The binder, a nanobody, covers a mostly helical surface of its target, a nuclear transport factor 2 family protein from Pseudomonadota. Small nonpolar side chains lie among charged ones there, with a loop at the edge.

Target sequence: MQNLPPVLVAYFDAANTQNVDAFVACFTPDAQVKDENSIHQGHENIAIWNRGVNKKYNCMHVVKSWDQTNGGADAGVEVSGTFPGSPVNLTFRFTLLDDKISALEIG

Starting binder: QVQLVESGGGLVRTGGSLRLSCAASGSISDIHWTKWYRQAPGLQREWIATILSSGSTLYASSVEGRFTGSRENEETVYLYLNNLEPEDTAVYYCEVFDLDDEAKYWGQGTQVTVSS

Here is the predicted structure of the unmutated complex.
């Protein structure tokens, strides 16, 4: 099947609608997000990060491509927002555990 | 500041049930979550459940199927403990994370004792 795993569909939908509860619900409780030089560990820190990004940049995400990996998925994502150089293409590297995101690295 | 009171603990026999509550007071943001933890003597505090602002719940595998969390309202959540075993004996704590404060608040704990 060519479609993104359901949890990742939910991830991008929550990100694009700025729904912090739905966003966090996509992650395992101890999940880690690595974004630039910052690591956000656990639901609380992920929520703080997500709301901060929503407030500062008002981002929209368009998945352009993705590949299944051993343990997750890598997605090529066009991210637009109010930051200099928008839009930008970034790779979202997801690790999945029990149909939830246990790790995400954006770069 | 958020202040929390847990209640509903007690002594119960194996197979019994209890309902714990976590009541919050003070200024609470629209996005806040309640987590339940427990701590048995000599052990580290163990996360057991998270109740999100929406009412959506997440559980540790050790309690899934036996414990049920629910949100009564913005200030009060419940944790239903069913089919209790002696291994469930612990002090149960609620923690509220308030997104606007970017802070966690803890209650004093409520003791649950399950006799064999």
């Amino acid at each position: 099947m060519q479609n993104l795993p359901p949890v990742l569909v939910a991830y991008f939908d929550a990100a694009n609608t700025q729904n912090v509860d739905a966003f966090v619900a996509c992650f395992t409780p101890d999940a880690q997000v690595k974004d630039e030089n910052s690591i956000h560990q656990g639901h609380e820190n992920i929520a703080i990060w997500n709301r901060g990004v929503n407030k500062k940049y008002n981002c929209m995400h368009v998945v352009k491509s993705w590949d299944q990996t051993n343990g997750g998925a890598d997605a090529g994502v066009e991210v637009s927002g109010t930051f200099p150089g928008s839009p930008v293409n970034l790779t979202f590297r997801f690790t999945l555990l029990d149909d939830k995101i246990s790790a995400l690295e954006i770069g | 500041q958020v202040q929390l009171v847990e209640s509903g603990g007690g002594l119960v026999r194996t197979g019994g049930s209890l309902r714990l509550s976590c009541a919050a007071s003070g200024s609470i943001s629209d996005i806040h979550w309640t987590k339940w933890y427990r701590q048995a003597p000599g052990l580290q505090r163990e996360w057991i459940a998270t109740i999100l602002s929406s009412g959506s719940t997440l559980y540790a595998s050790s309690v899934e199927g036996r414990f049920t969390g629910s949100r009564e309202n913005e200030e009060t959540v419940y944790l239903y403990l069913n089919n209790l075993e002696p291994e469930d004996t612990a002090v149960y704590y609620c923690e509220v994370f308030d997104l606007d404060d970017e802070a966690k608040y803890w209650g004093q704990g409520t003791q649950v004792t399950v006799s064999s």

Every structure and effect on binding here is a computed prediction, not a measurement. Residues are numbered sequentially along each chain, not by an antibody scheme. All swaps are in the binder, and each mutant is made from and compared with the parent, the best design so far.

## Mutant 1

Should swapping serine 53 to asparagine and lysine 104 to tyrosine change predicted binding? Ser53, in CDR2, hydrogen-bonds through its backbone to target Asp21; Lys104, in CDR3, rests against target Glu44.

Result: Yes, for the worse. No reliable pose emerges. Removing a positive charge beside Glu44 may contribute.

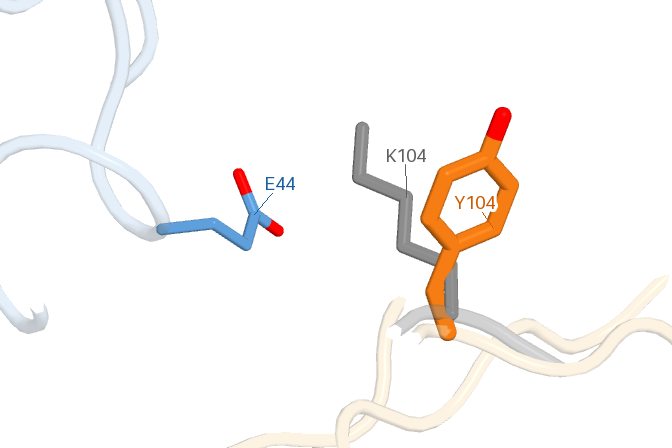
Lysine 104 to tyrosine near target Glu44, overlaid on the parent's pose, with the old side chain gray, the new orange and the target blue. Only one of the repeated predictions is pictured each time, with dashes for its possible hydrogen bonds; the discussion ignores those that don't recur across predictions.

## Mutant 2

How do serine 53 to threonine and leucine 99 to glycine affect predicted binding strength? Ser53 bonds to target Asp21. Leu99, in CDR3, touches target Ala47, Ile48 and Arg51, with a backbone hydrogen bond to the last.

Result: It decreases, and the binder's placement is uncertain. Glycine offers no side chain to pack and may loosen the loop.

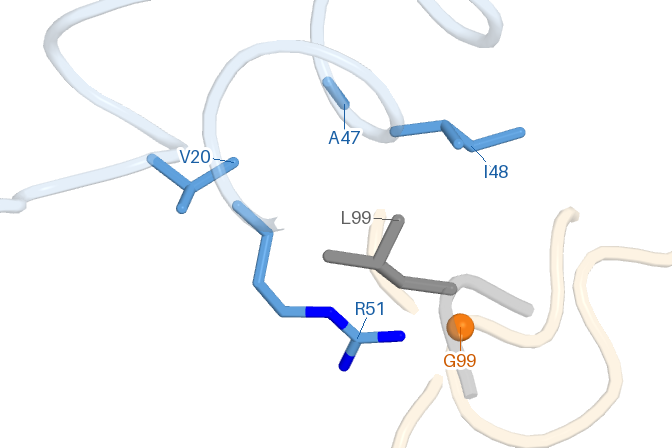
Leucine 99 to glycine near target Ala47, Ile48 and Arg51, on the parent's pose.

## Mutant 3

Do tryptophan 33 to lysine and lysine 104 to asparagine help or hurt predicted binding? Trp33, in CDR1, hydrogen-bonds to target Asp21 and lies against Val24, His43, Glu44 and Ala47. Lys104 meets target Glu44.

Result: They hurt, leaving no dependable pose. A slender lysine probably cannot cover what the broad ring does.

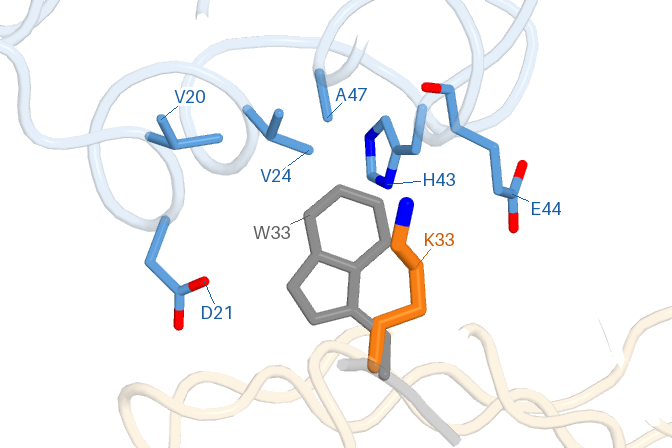
Tryptophan 33 to lysine near target Asp21, Val24 and His43, on the parent's pose.

## Mutant 4

Could serine 53 to histidine and leucine 58 to tyrosine cost some predicted grip? Ser53 bonds to target Asp21, while Leu58, also in CDR2, grazes target Pro29 and His43.

Result: Yes, it loosens. The pose is unresolved; either new ring might crowd the interface.

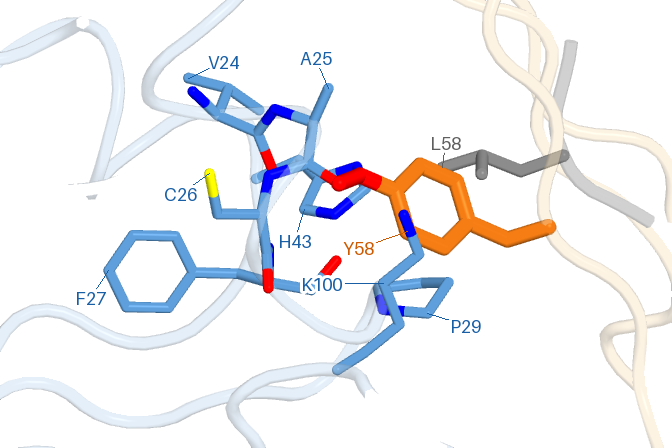
Leucine 58 to tyrosine near target Ala25, Pro29 and His43.

## Mutant 5

Should serine 54 to methionine and leucine 99 to tryptophan leave predicted binding intact? Ser54, in CDR2, hydrogen-bonds to target Asp21 through backbone and side chain. Leu99 contacts target Ala47, Ile48 and Arg51.

Result: No, it worsens, with no trustworthy pose. Methionine lacks serine's hydroxyl, and tryptophan may be too bulky.

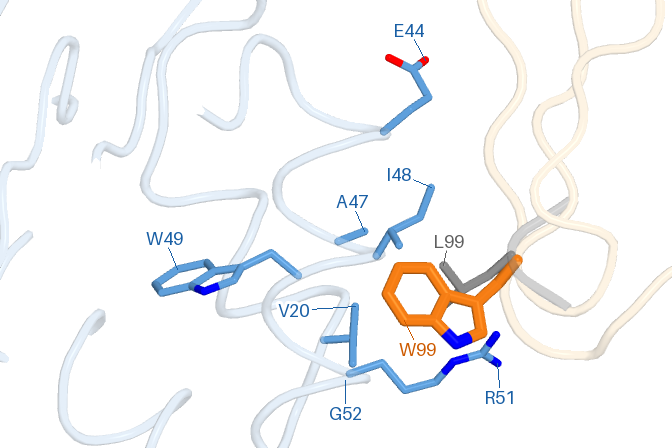
Leucine 99 to tryptophan near target Ala47, Ile48 and Arg51, on the parent's pose.

## Mutant 6

What do lysine 35 to arginine and aspartate 100 to tyrosine do to predicted binding strength? Lys35, in CDR1, forms a salt bridge with target Glu44, as Asp100, in CDR3, does with target Arg51.

Result: It falls, and no clear pose forms. Arginine keeps its charge but changes shape, while tyrosine cannot form a salt bridge.

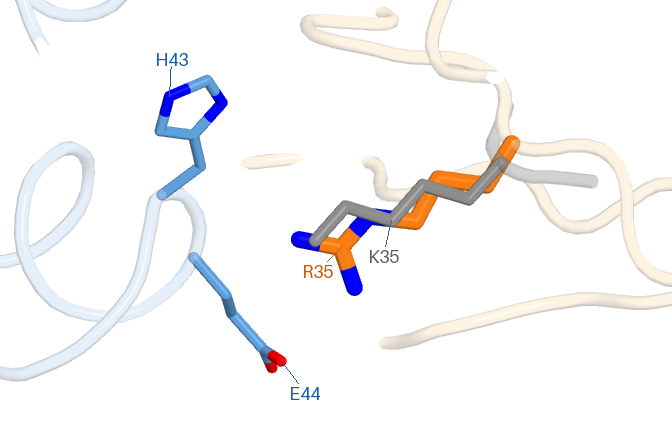
Lysine 35 to arginine near target His43 and Glu44.

## Mutant 7

Are serine 53 to aspartate and glutamate 102 to glutamine predicted to help or hurt? Ser53 bonds to target Asp21, and Glu102, in CDR3, leans on target Ile48.

Result: They hurt. Without a settled pose, contacts cannot explain why.

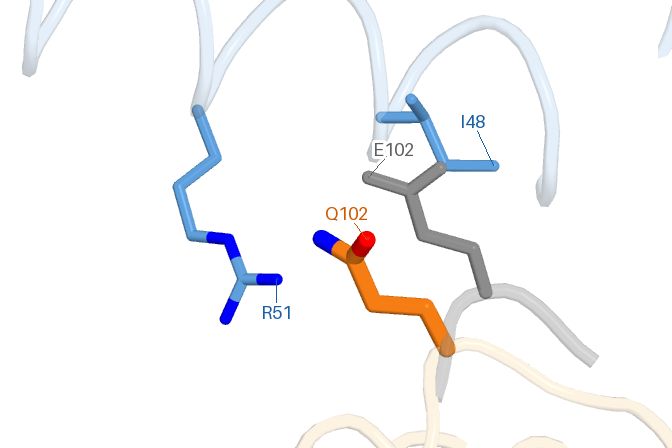
Glutamate 102 to glutamine near target Ile48 and Arg51, on the parent's pose.

## Mutant 8

Could serine 53 to tyrosine and leucine 99 to tryptophan weaken the predicted grip? Ser53 meets target Asp21; Leu99 meets target Ala47, Ile48 and Arg51.

Result: Yes, it weakens, and placement is unreliable. Every replacement for Ser53 is larger, suggesting limited room, though none is tested alone.

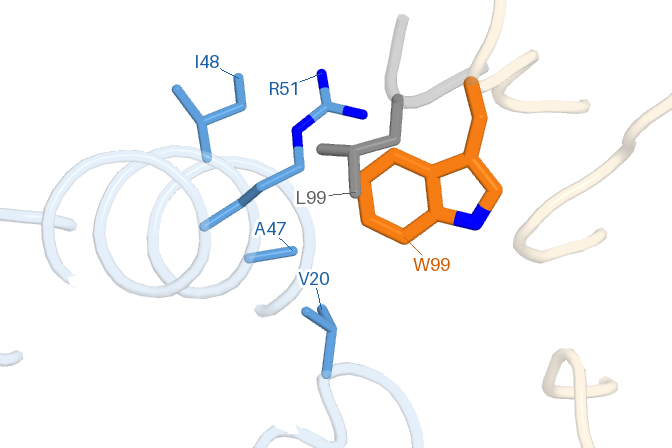
Leucine 99 to tryptophan near target Val20, Ile48 and Arg51, on the parent's pose.

## Mutant 9

Should isoleucine 31 to valine and leucine 52 to isoleucine alter predicted binding? Ile31, in CDR1, touches target Val20, and Leu52, in CDR2, touches target Ala25.

Result: Yes, for the worse, with no credible pose. Both swaps conserve nonpolar character, so shape may matter.

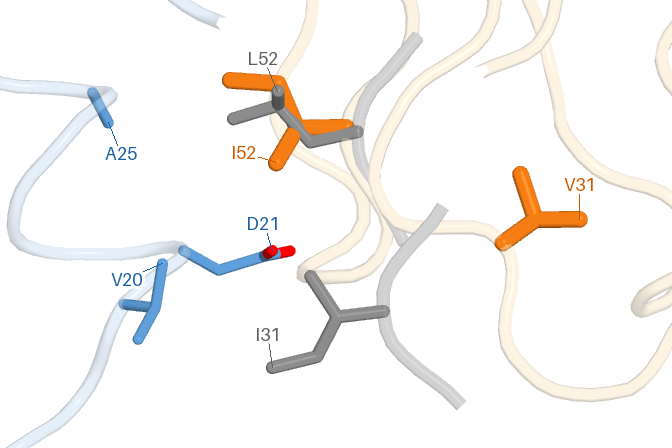
Isoleucine 31 to valine and leucine 52 to isoleucine near target Val20, Asp21 and Ala25, on the parent's pose.

## Mutant 10

How do isoleucine 31 to lysine and serine 54 to aspartate affect predicted binding strength? Ile31 touches target Val20, and Ser54 hydrogen-bonds to target Asp21.

Result: It increases greatly, and both swaps carry forward in a new parent. Lys31 only brushes target Arg51. Asp54 keeps the backbone bond to Asp21 and presses against it despite their like charges.

Elsewhere, Lys104 gains a salt bridge with target Glu44, Leu52 shifts from target Ala25 to Asp21, and Leu99 trades target Ala47 and Ile48 for Val20. The swapped residues' own contacts do not explain the gain; this resettling may.

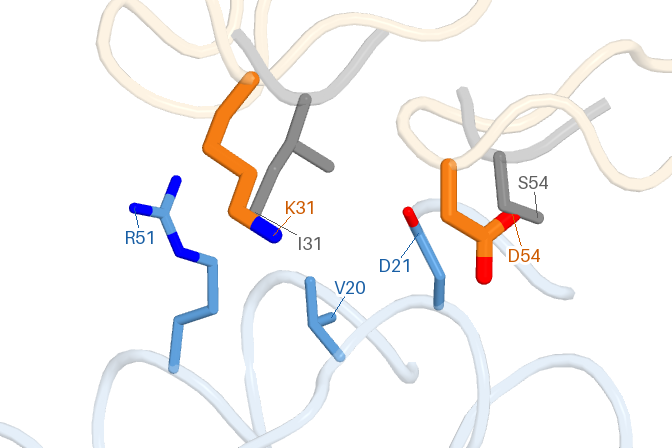
Isoleucine 31 to lysine and serine 54 to aspartate near target Val20, Asp21 and Arg51.

## Mutant 11

Do threonine 57 to valine, in CDR2, and aspartate 101 to threonine, in CDR3, help or hurt predicted binding? Neither original residue steadily contacts the target.

Result: They help, and this mutant becomes the parent. The new residues make no steady contact either, so any benefit is presumably indirect, perhaps through loop shape.

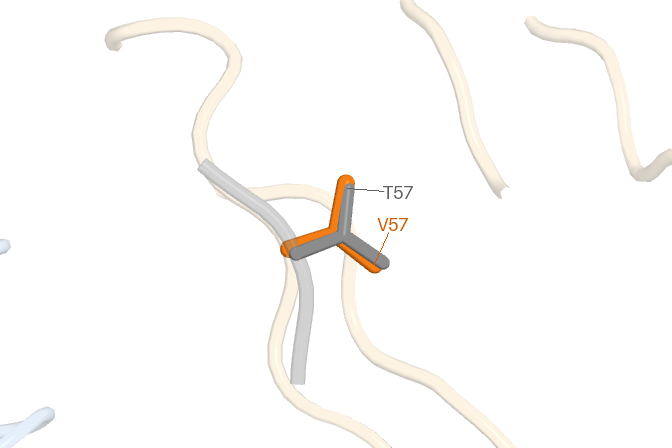
Threonine 57 to valine, with no target residue close enough to draw.

## Mutant 12

Could leucine 52 to lysine and leucine 99 to tyrosine cost some predicted grip? Leu52 rests on target Asp21. Leu99 touches target Val20 and Arg51, keeping its backbone bond to Arg51.

Result: Yes, it loosens sharply, and the pose becomes uncertain. Both sites may prefer leucine's compact, nonpolar shape.

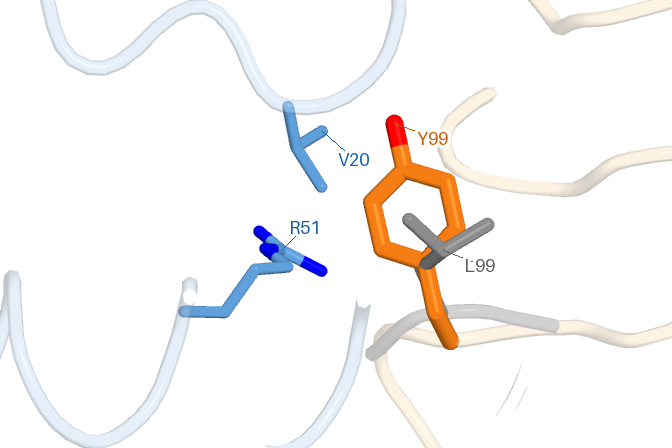
Leucine 99 to tyrosine near target Val20 and Arg51, on the parent's pose.

## Mutant 13

Should tryptophan 33 to histidine and aspartate 54 to histidine leave predicted binding intact? Both original residues hydrogen-bond to target Asp21, and Trp33 also covers target Val24, His43, Glu44 and Ala47.

Result: No, it becomes much worse, without a reliable pose. Histidine can donate a hydrogen bond but probably covers too little at position 33.

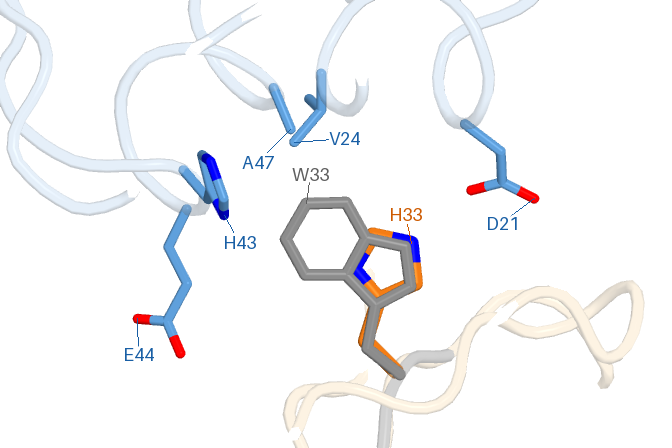
Tryptophan 33 to histidine near target Asp21, Val24 and His43, on the parent's pose.

## Mutant 14

What do tryptophan 33 to lysine and aspartate 54 to lysine do to predicted binding strength? Trp33 spans the target from Asp21 to Glu44, and Asp54 sits against Asp21.

Result: It drops steeply, with no clear placement. Positive charges near these target acids look attractive but apparently cannot replace the original fit.

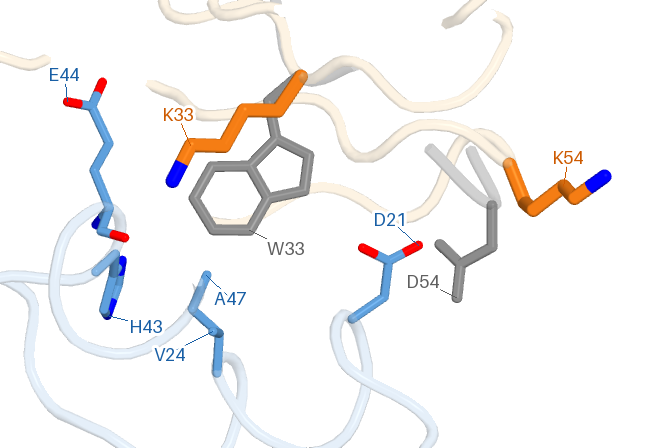
Tryptophan 33 and aspartate 54, each to lysine, near target Asp21 and Glu44, on the parent's pose.

## Mutant 15

Are phenylalanine 97 to leucine and leucine 99 to tyrosine predicted to help or hurt? Phe97, in CDR3, lies against target Glu44 and Ile48; Leu99 contacts target Val20 and Arg51.

Result: They hurt badly. Leu97 keeps Glu44 but misses Ile48. Tyr99 adds target Ala47 but loses the backbone bond to Arg51.

Framework Trp47 leaves target Pro29, Leu58 leaves target Ala25, and Lys31 presses against the like-charged Arg51. These changes seem to outweigh an extra hydrogen bond from Ser53 to target Asp21.

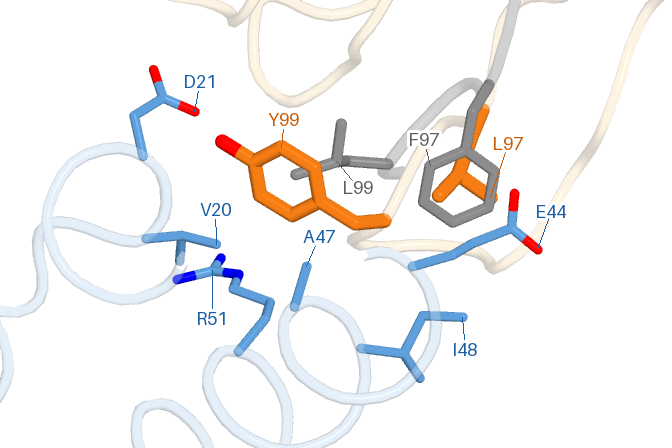
Phenylalanine 97 to leucine and leucine 99 to tyrosine near target Glu44, Ile48 and Arg51.

## Mutant 16

Could aspartate 54 to arginine and phenylalanine 97 to glutamine weaken the predicted grip? Asp54 adjoins target Asp21, and Phe97 covers target Glu44 and Ile48.

Result: Yes, severely, and no dependable pose remains. Arginine may be too long here, and polar glutamine is probably a poor partner for Ile48.

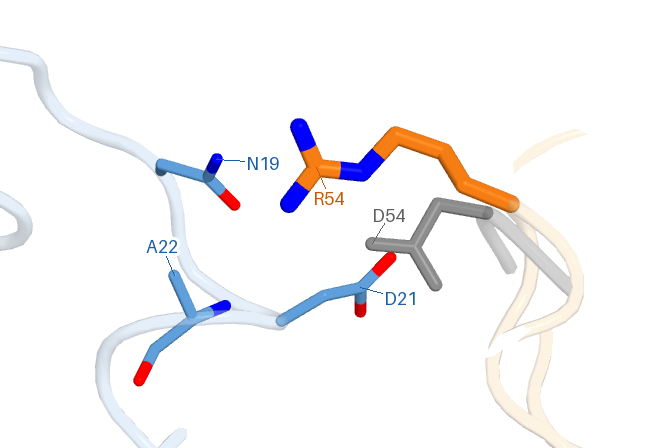
Aspartate 54 to arginine near target Asn19, Asp21 and Ala22, on the parent's pose.

## Mutant 17

Should tryptophan 33 to tyrosine and leucine 52 to histidine change predicted binding? Both original residues meet target Asp21, with Trp33 also reaching Val24, His43, Glu44 and Ala47.

Result: Yes, very much for the worse, with the pose unresolved. Tyrosine may not match tryptophan's reach and bonding geometry, though His52 could also be responsible.

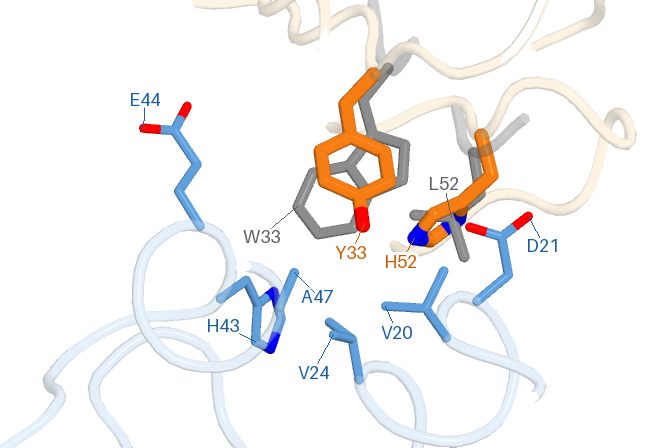
Tryptophan 33 to tyrosine and leucine 52 to histidine near target Asp21, Val24 and His43, on the parent's pose.

## Mutant 18

How do phenylalanine 97 to serine and glutamate 102 to tyrosine affect predicted binding strength? Both original residues touch target Ile48, and Phe97 also touches Glu44.

Result: It decreases greatly, leaving placement in doubt. Serine likely leaves a gap that Tyr102 does not fill.

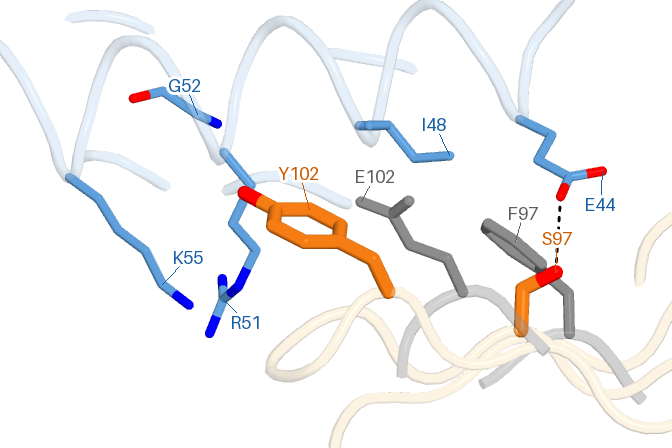
Phenylalanine 97 to serine and glutamate 102 to tyrosine near target Glu44, Ile48 and Arg51.

## Mutant 19

Do leucine 52 to alanine and aspartate 100 to asparagine help or hurt predicted binding? Leu52 rests on target Asp21, and Asp100 forms a salt bridge with target Arg51.

Result: They hurt considerably. Ala52 still touches Asp21, and Ser53 gains a hydrogen bond to it, but Asn100 holds Arg51 by a hydrogen bond alone. Lost charge pairing and alanine's smaller surface may both contribute.

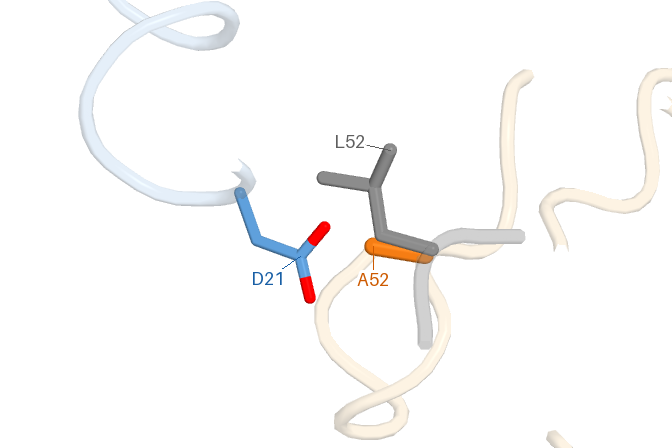
Leucine 52 to alanine near target Asp21.

## What the predictions favor

The best design is mutant 11, carrying Lys31, Asp54, Val57 and Thr101. It is predicted to bind far better than the starting binder, with moderate confidence in its interface.

Final binder: QVQLVESGGGLVRTGGSLRLSCAASGSISDKHWTKWYRQAPGLQREWIATILSDGSVLYASSVEGRFTGSRENEETVYLYLNNLEPEDTAVYYCEVFDLDTEAKYWGQGTQVTVSS

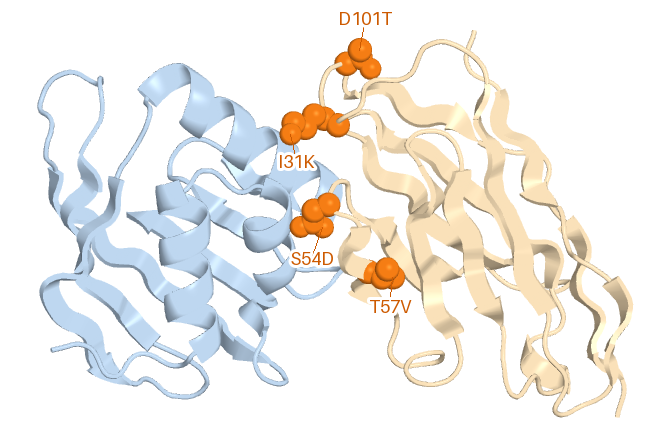
The final complex, target pale blue and binder pale orange, with side chains that differ from the start as orange spheres.

Because every swap comes paired, individual preferences are inferences. The predictions favor a broad, hydrogen-bonding tryptophan at binder position 33, spanning target Asp21, Val24, His43, Glu44 and Ala47. They favor small residues at 53 and 54, whose backbones bond to target Asp21, with leucine at 52 alongside.

Nonpolar contact comes from Phe97 on target Ile48, Leu99 on target Val20, and Trp47 and Leu58 on target Pro29 and Ala25. Lys35 and Lys104 supply positive charge for target Glu44, and Asp100 supplies negative charge for target Arg51.

The predictions argue against shrinking Trp33 or Phe97, enlarging position 53, putting glycine or an aromatic ring at 99, and neutralizing Asp100. They also discourage choosing by charge alone: beside target Asp21, aspartate at 54 belongs to the best design, while lysine and arginine there appear only in much poorer ones.